Antibody variants against a helix-turn-helix DNA binding domain protein

The starting design is an antibody Fv that sits against helices and adjoining loops of its target, a helix-turn-helix DNA binding domain protein. All structures and outcomes here come from computation, and no affinity has been measured.

Target: MHLPGTPGPTLIDIYSALTLEERDALVPHLIGDTSADWLASILRIHGHDVSATTIRTYRRSLRQEGGSSERAA

Starting design: VH: QVQLVQSGAEVKKPGASVKVSCKASGYTFTNSLIHWVRQAPGQGLEWMGRINPNGGTKKYAPRLQDRVTMTRDTSTSTVYMELSSLRSEDTAVYYCARSRLILIDYWGQGTTVTVSS VL: DVVMTQSPLSLPVTLGQPASISCKSSQSHSESEARLTLNWFQQRPGQSPRRLIYWVSYRDSGVPDRFSGSGSGTDFTLKISRVEAEDVGVYYCMQAFQDPVTFGQGTRLEIK

This is the structural model for those sequences.
């Protein structure tokens, strides 16, 4: 699965380090409703230094840039 | 063809230290964490901690944090686990194991450490 | 610490019959959060552990399709649809939801 929108460098670096299978498993959690605090803590456990704020900011940018107007707007 | 090859068996006396090595091959060494997990005879698995070879950041299990040190050498793609002030209950097989995104995927062959007086 | 409790601890099974191993977590999280954290490992006699199932239900490469994982909340299950002789060993669940990483006690699968 591809990272939608305009992710920042931290998320690009994490995504680039993953296999295709790992990307397919991770991206739904990045763009979905999984707790940003928990997801950041899990990624940090596995060596990916990212903040929950980084995840929330990415999610916010997605909602503003393309997903909010019923996808067809 | 990820491989984790560990150093040979050790016999130690109580109070000594042991340093076990784990040489990684078949992947980019700095892209994955290395965990250490031990297994006492007839017992289950106990997580000891992990090291990120990129930058050397570590996390140790609270029960062992006063006695365990993990290091790495990126030039040889090798991690080390040192356990000090050995006791008879530290007799175990010590495994290194790689993790990627979330979870451990490959294990070393194990290193038997025997602590006896 | 998150405690992972496996049952049964000893599991004798007749060849060709199904087997089921339970793993219960001391903490509950949303179903989406729980799915990211649970691995199953197989340790055959005298060998290093081998990853079997990751992310609750994903089979690792080379793992036969008679193995399946499921579960959510606090309750997770590993199933073997038809036990074969090569399946003898100890099975561990593992959580990486939070530090420290913890394992279940292990379930010893034996052929009757």
């Amino acid at each position: 699965m591809h990272l939608p929108g305009t992710p920042g460098p931290t998320l690009i670096d994490i995504y680039s380090a993953l296999t295709l299978e790992e990307r397919d498993a991770l991206v739904p959690h990045l763009i979905g409703d999984t707790s940003a605090d928990w997801l950041a803590s899990i990624l940090r456990i596995h060596g990916h230094d990212v903040s929950a704020t980084t995840i929330r900011t990415y999610r916010r940018s997605l909602r503003q840039e393309g997903g909010s107007s019923e996808r067809a707007a | 063809q990820v491989q984790l090859v560990q150093s040979g068996a050790e016999v130690k006396k109580p109070g000594a230290s042991v340093k076990v090595s784990c040489k990684a091959s078949g992947y980019t060494f700095t892209n994955s964490l290395i965990h250490w997990v031990r297994q006492a005879p007839g017992q289950g698995l106990e997580w000891m901690g992990r090291i990120n070879p990129n930058g050397g950041t570590k996390k140790y299990a609270p029960r062992l944090q006063d006695r365990v040190t993990m290091t790495r050498d990126t030039s040889t793609s090798t991690v080390y686990m040192e356990l000090s002030s050995l006791r008879s209950e530290d007799t175990a097989v010590y495994y290194c194991a790689r993790s990627r995104l979330i979870l451990i995927d490959y294990w070393g062959q194990g290193t038997t450490v025997t602590v006896s007086s | 610490d998150v405690v992972m409790t496996q049952s049964p601890l000893s599991l004798p099974v007749t060849l060709g019959q199904p087997a089921s191993i339970s793993c219960k977590s001391s903490q509950s999280h949303s179903e989406s959060e729980a799915r990211l954290t649970l691995n199953w490992f197989q340790q055959r006699p005298g060998q290093s552990p081998r990853r079997l199932i990751y992310w609750v239900s994903y089979r690792d490469s080379g793992v036969p399709d008679r193995f399946s994982g499921s579960g959510s909340g606090t309750d997770f299950t590993l199933k073997i649809s038809r036990v074969e002789a090569e399946d003898v060993g100890v099975y561990y669940c593992m959580q990486a939801f939070q530090d420290p990483v913890t394992f279940g006690q292990g379930t010893r699968l034996e052929i009757k």

Numbering runs sequentially along each chain. Antibody residues are marked heavy or light, and the rest belong to the target. In CDR-H3, heavy Arg100 forms a salt bridge with Glu22, while heavy Leu101 and heavy Ile102 hydrogen-bond to His46 through their backbones. Heavy Leu33 rests on His46 and Gly47, heavy Arg50 meets Ile45, and light-chain loops gather around Trp38. Each variant is compared with the parent sequence, the best design so far.

What does light E33H do? It is predicted to weaken binding. Light Glu33 in CDR-L1 lies against Trp38, and histidine replaces its flexible acidic side chain with a ring. The variant cannot be placed reliably on the target, so the histidine's contacts are unknown.

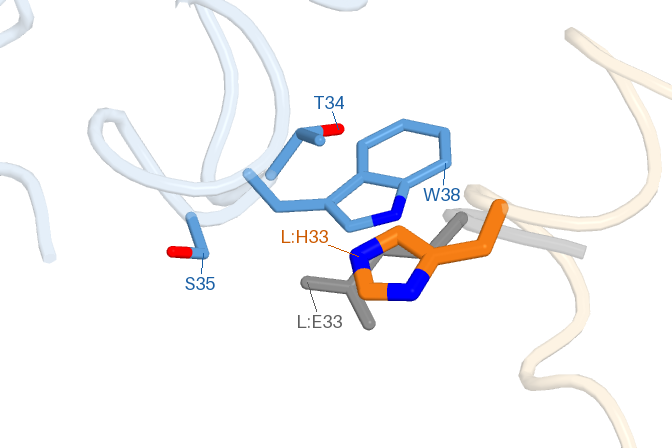
Light E33H is shown near Thr34, Ser35 and Trp38, with the old side chain gray, the new one orange and target residues blue. The close-ups each come from a single predicted structure, whose polar contacts are dashed; only those that persist from model to model count as bonds in the text.

How does light F97L fare? Predicted affinity falls. Light Phe97 in CDR-L3 also presses against Trp38. Leucine stays hydrophobic but lacks the flat aromatic face that may suit tryptophan, though there is no dependable pose to confirm this.

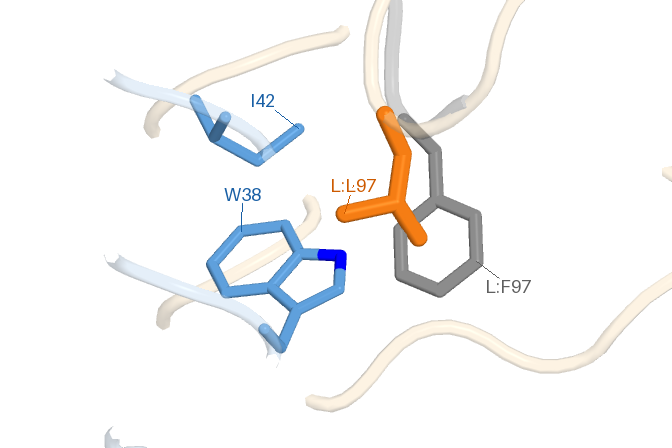
Light F97L is overlaid on the parent's pose beside Trp38 and Ile42.

What follows from heavy L101I + light T37S? The pair is predicted to weaken binding. Heavy Leu101 nestles among Leu18, Glu22 and Leu26, while light Thr37 only grazes Trp38 and Ile42. Isoleucine branches nearer the backbone and may fit less well, but the variant's placement is uncertain and either mutation could be responsible.

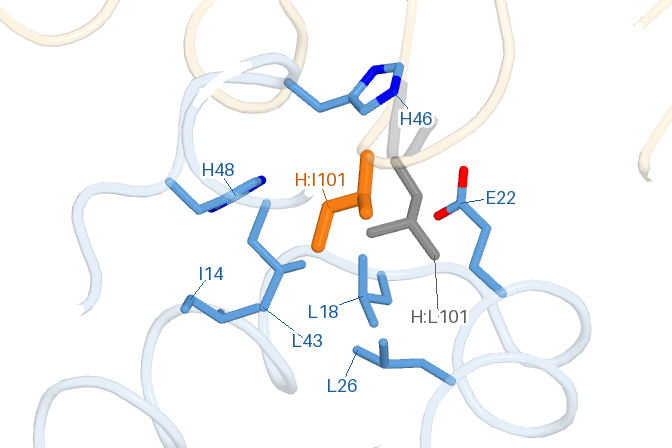
Heavy L101I appears among target residues including Leu18, Glu22, Leu26 and His46.

What about light Q98Y? Predicted affinity drops. Light Gln98 in CDR-L3 makes only glancing contact with Ile45, and the tyrosine variant has no reliable pose, so the contacts do not explain the loss.

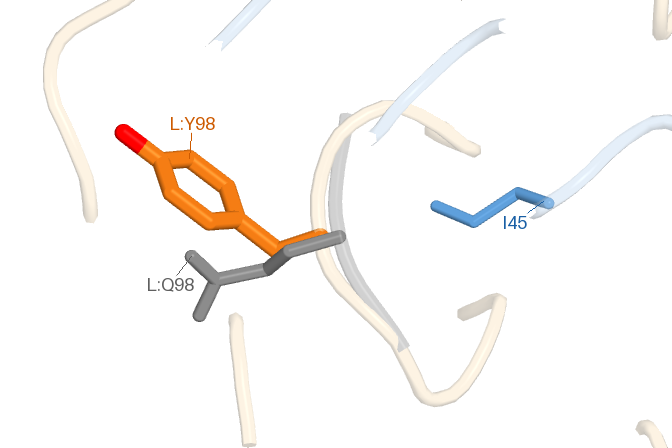
Light Q98Y is superimposed on the parent's pose near Ile45.

How does light T37S + light F97L compare? Binding is predicted to weaken. Both mutations trim side chains next to Trp38, and the resulting complex is uncertain. Light F97L is unfavorable alone, so the serine need not be at fault.

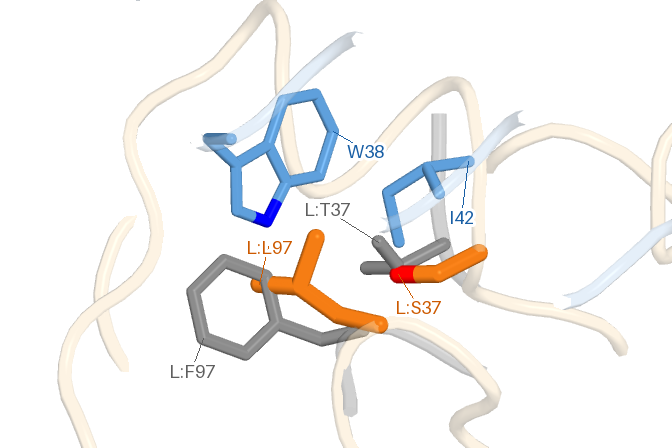
Light T37S + light F97L is laid over the parent's pose with Trp38 and Ile42.

What happens with heavy R50K + light F97Y? Predicted affinity falls. Heavy Arg50 lies against Ile45 and hydrogen-bonds to its backbone. Lysine keeps the charge with fewer hydrogen-bonding options, while tyrosine adds a hydroxyl to the ring beside Trp38. No clear pose emerges, and the two effects cannot be separated.

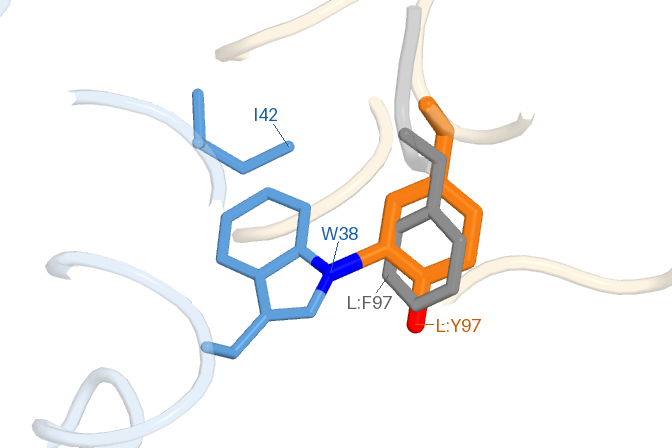
Light F97Y is shown with Trp38 and Ile42.

Where does heavy R100S + heavy I102T land? Predicted affinity is about unchanged, so the starting design remains the parent sequence. Heavy Ser100 trades the Glu22 salt bridge and a bond to the Ala17 backbone for hydrogen bonds to Glu22 and, through its own backbone, His46. Heavy Thr102 leaves Ile42 and His46 and just brushes Glu22, while the backbone bond of heavy Leu101 switches from His46 to Glu22. Gains and losses may cancel.

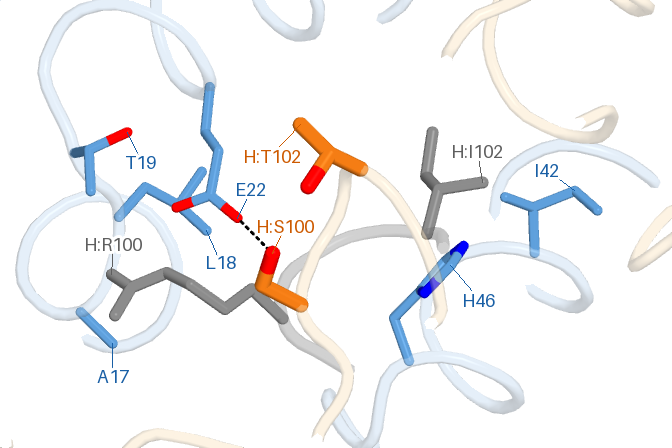
Heavy R100S + heavy I102T appears with target residues including Ala17, Glu22, Ile42 and His46.

What is the effect of heavy N52T + light D99I? Together they are predicted to weaken binding. Heavy Asn52 skims Gly47, and light Asp99 rests on Ile45. Isoleucine might seem a natural partner for Ile45, but without a trustworthy pose or separate variants, neither mutation can be judged alone.

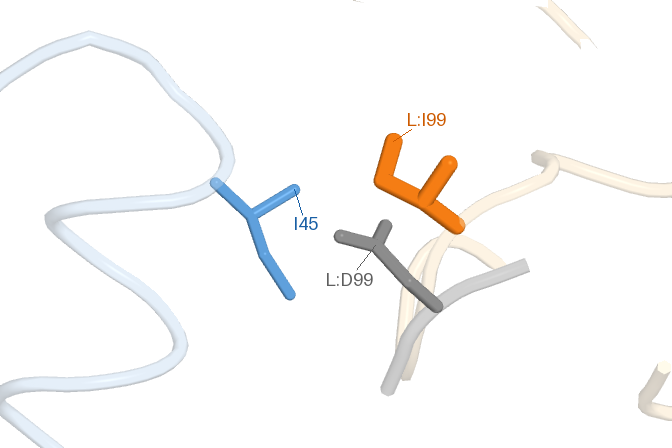
Light D99I is shown beside Ile45.

What does heavy L33A do? Predicted affinity rises sharply, and this variant becomes the parent sequence. Leucine at this CDR-H1 position lies against His46 and Gly47. Alanine keeps the His46 contact and adds a backbone-to-backbone hydrogen bond with it. Heavy His35 and heavy Arg50 gain bonds to the backbones of Ile45 and Arg44, respectively, and heavy Asn52 settles against Gly47. The smaller side chain probably lets the end of this target helix come closer.

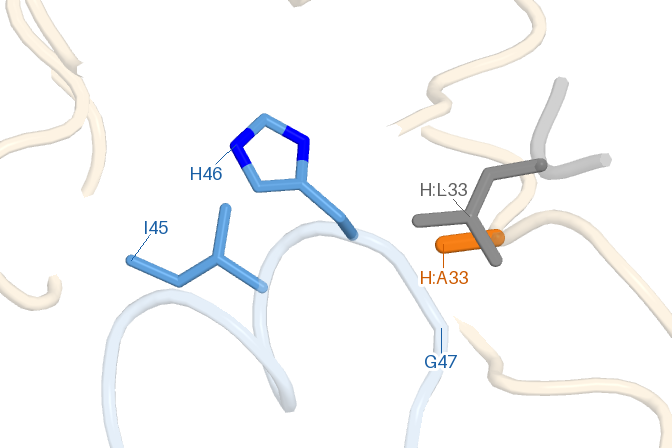
Heavy L33A is shown with Ile45, His46 and Gly47.

How does heavy R100Y fare? It is predicted to weaken binding greatly. Tyrosine still touches Glu22 and bonds to the Ala17 backbone. However, it loses the Glu22 salt bridge and the backbone bond to His46 that arginine makes in this parent. Charge may matter, though serine was tolerated in an earlier pair, so the ring's bulk may contribute too.

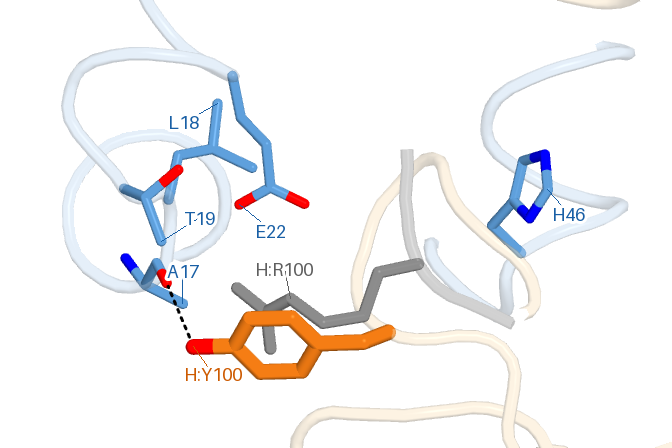
Heavy R100Y appears with Ala17, Leu18, Thr19, Glu22 and His46.

What comes of light E33G? Predicted affinity falls steeply. Glycine scarcely reaches Trp38, and other contacts disappear: light Leu36 with Ile42, heavy Thr57 with Asp49, and the backbone bond between heavy Ala33 and His46. Since histidine also fares poorly here, glutamate may help seat the whole Fv.

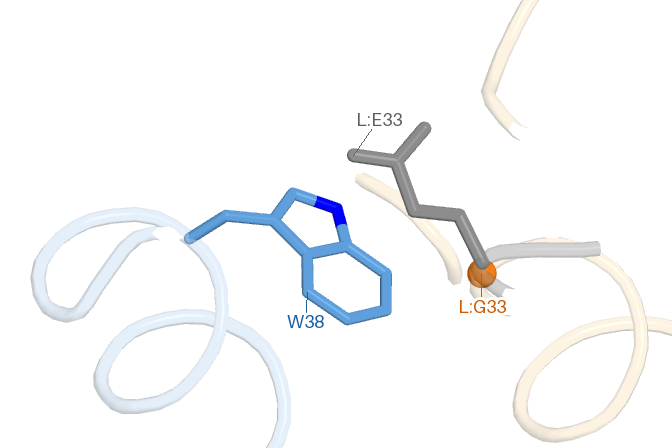
Light E33G is shown next to Trp38.

What does heavy I102T do on its own? It is predicted to strengthen binding greatly and joins heavy L33A in the parent sequence. With heavy Ala33 present, heavy Ile102 lies against Glu22, whereas threonine only brushes Glu21 and Glu22. A smaller, polar side chain plausibly suits this acidic patch, although no new bond accounts for so large a gain.

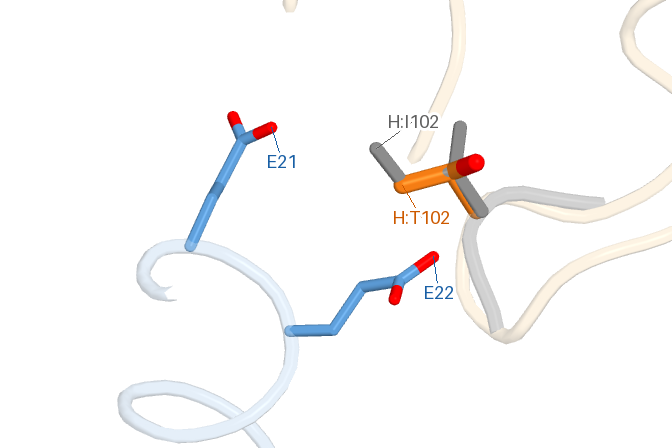
Heavy I102T is shown near Glu21 and Glu22.

How does heavy N31E + heavy L103T compare? Predicted affinity holds roughly level, and neither mutation is kept. Heavy Glu31 retains the Ala17 contact and adds a backbone bond to His48, while heavy Thr103 gives up leucine's contact with His46. Heavy Ser99 redirects its hydrogen bonding to the Ile45 and His46 backbones, heavy Arg100 shifts its packing from Glu22 to His46, and heavy Ala33 stops packing against His46. The interface seems to rearrange without net benefit.

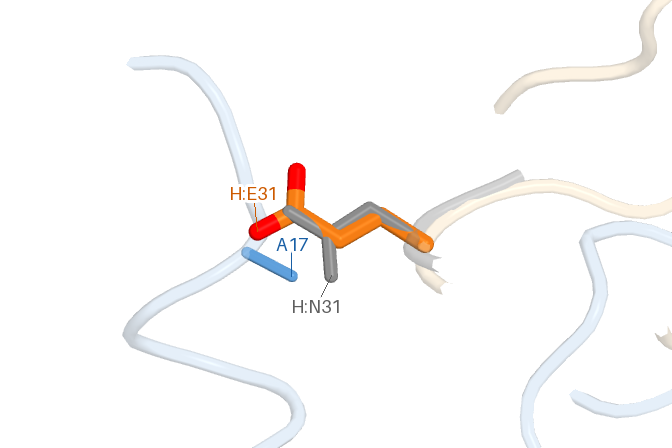
Heavy N31E appears beside Ala17.

What happens with heavy A33T + heavy R50D? Predicted binding is far weaker. Heavy Thr33 bonds to the Ile45 and Gly47 backbones, and heavy Asp50 forms a salt bridge with Arg44 in place of arginine's backbone bond and Ile45 packing. Yet heavy His35 loses its bond to Ile45, and heavy Thr57 lets go of Asp49. Renewed bulk at heavy position 33 could be the cause, as could the charge reversal.

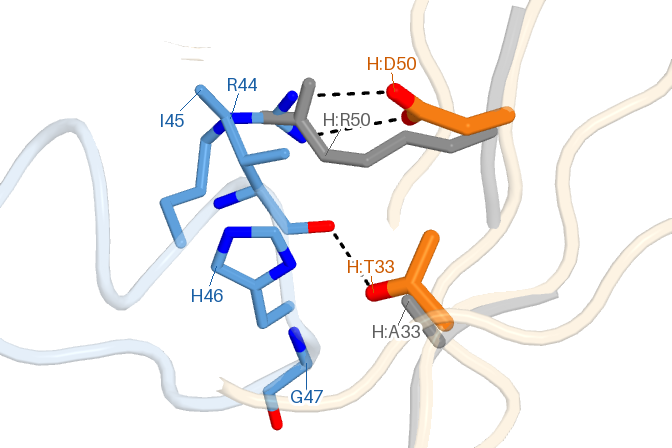
Heavy A33T + heavy R50D is shown with Arg44, Ile45, His46 and Gly47.

What about heavy L103G + light P100L? Predicted affinity rises, and both mutations are kept. Heavy Gly103 retains little of leucine's contact with His46, while light Leu100 just reaches Ile45, where proline had no steady contact. New packing joins heavy His35 to Ile45, heavy Ser99 to His46 and light Glu33 to Thr34. This apparently outweighs the loss of the heavy Ala33 backbone bond and of heavy Arg50's hold on Arg44 and Ile45. Neither mutation can take the credit alone.

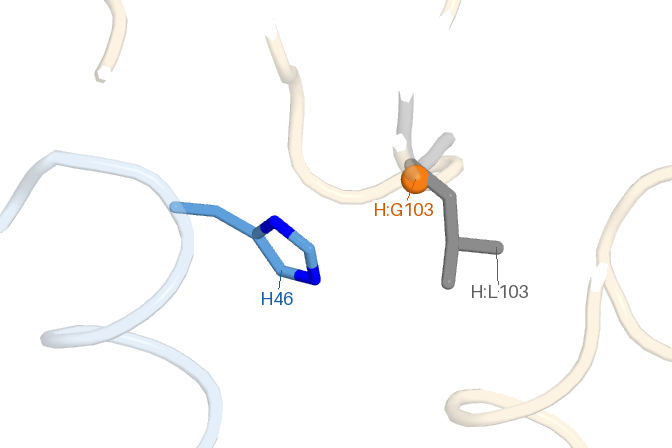
Heavy L103G is shown beside His46.

The best design overall carries heavy L33A + heavy I102T + heavy L103G + light P100L. It is predicted to bind far more strongly than the start, and its interface is modelled with confidence.

Final design: VH: QVQLVQSGAEVKKPGASVKVSCKASGYTFTNSAIHWVRQAPGQGLEWMGRINPNGGTKKYAPRLQDRVTMTRDTSTSTVYMELSSLRSEDTAVYYCARSRLTGIDYWGQGTTVTVSS VL: DVVMTQSPLSLPVTLGQPASISCKSSQSHSESEARLTLNWFQQRPGQSPRRLIYWVSYRDSGVPDRFSGSGSGTDFTLKISRVEAEDVGVYYCMQAFQDLVTFGQGTRLEIK

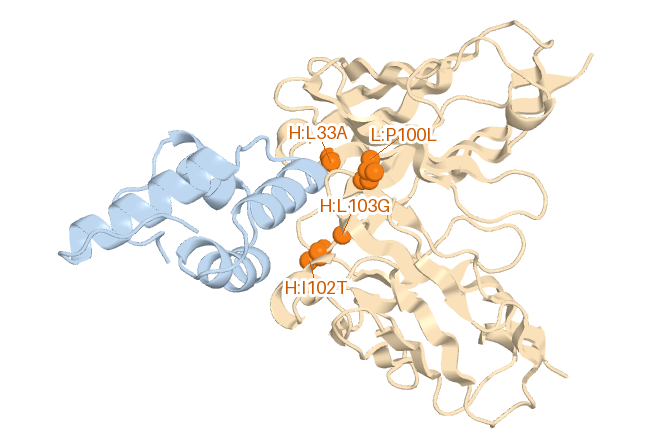
The final complex is shown with the target pale blue, the antibody pale orange and side chains that differ from the start as orange spheres.

The predictions favor a binder that fits closely around the target from Arg44 to Asp49, with a small alanine at heavy 33 and hydrogen-bonding side chains at heavy His35, Asn52, Thr57 and Ser99. Light Asp99 supplies an acidic partner for Arg44. At Glu21 and Glu22, they favor positively charged heavy Arg100, packing from heavy Leu101 and light Trp55, a hydrogen bond from light Tyr54, and a small polar residue at heavy 102. Around Trp38, they support keeping light Glu33, Leu36 and aromatic Phe97, although the last is not a main contact in the final model. Heavy Gly103 and light Leu100 are supported only as a pair.

The predictions disfavor bulk at heavy 33, tyrosine at heavy 100 or light 98, glycine or histidine at light 33, and leucine at light 97. On this target, the overall fit appears to count for more than any single added hydrogen bond or salt bridge.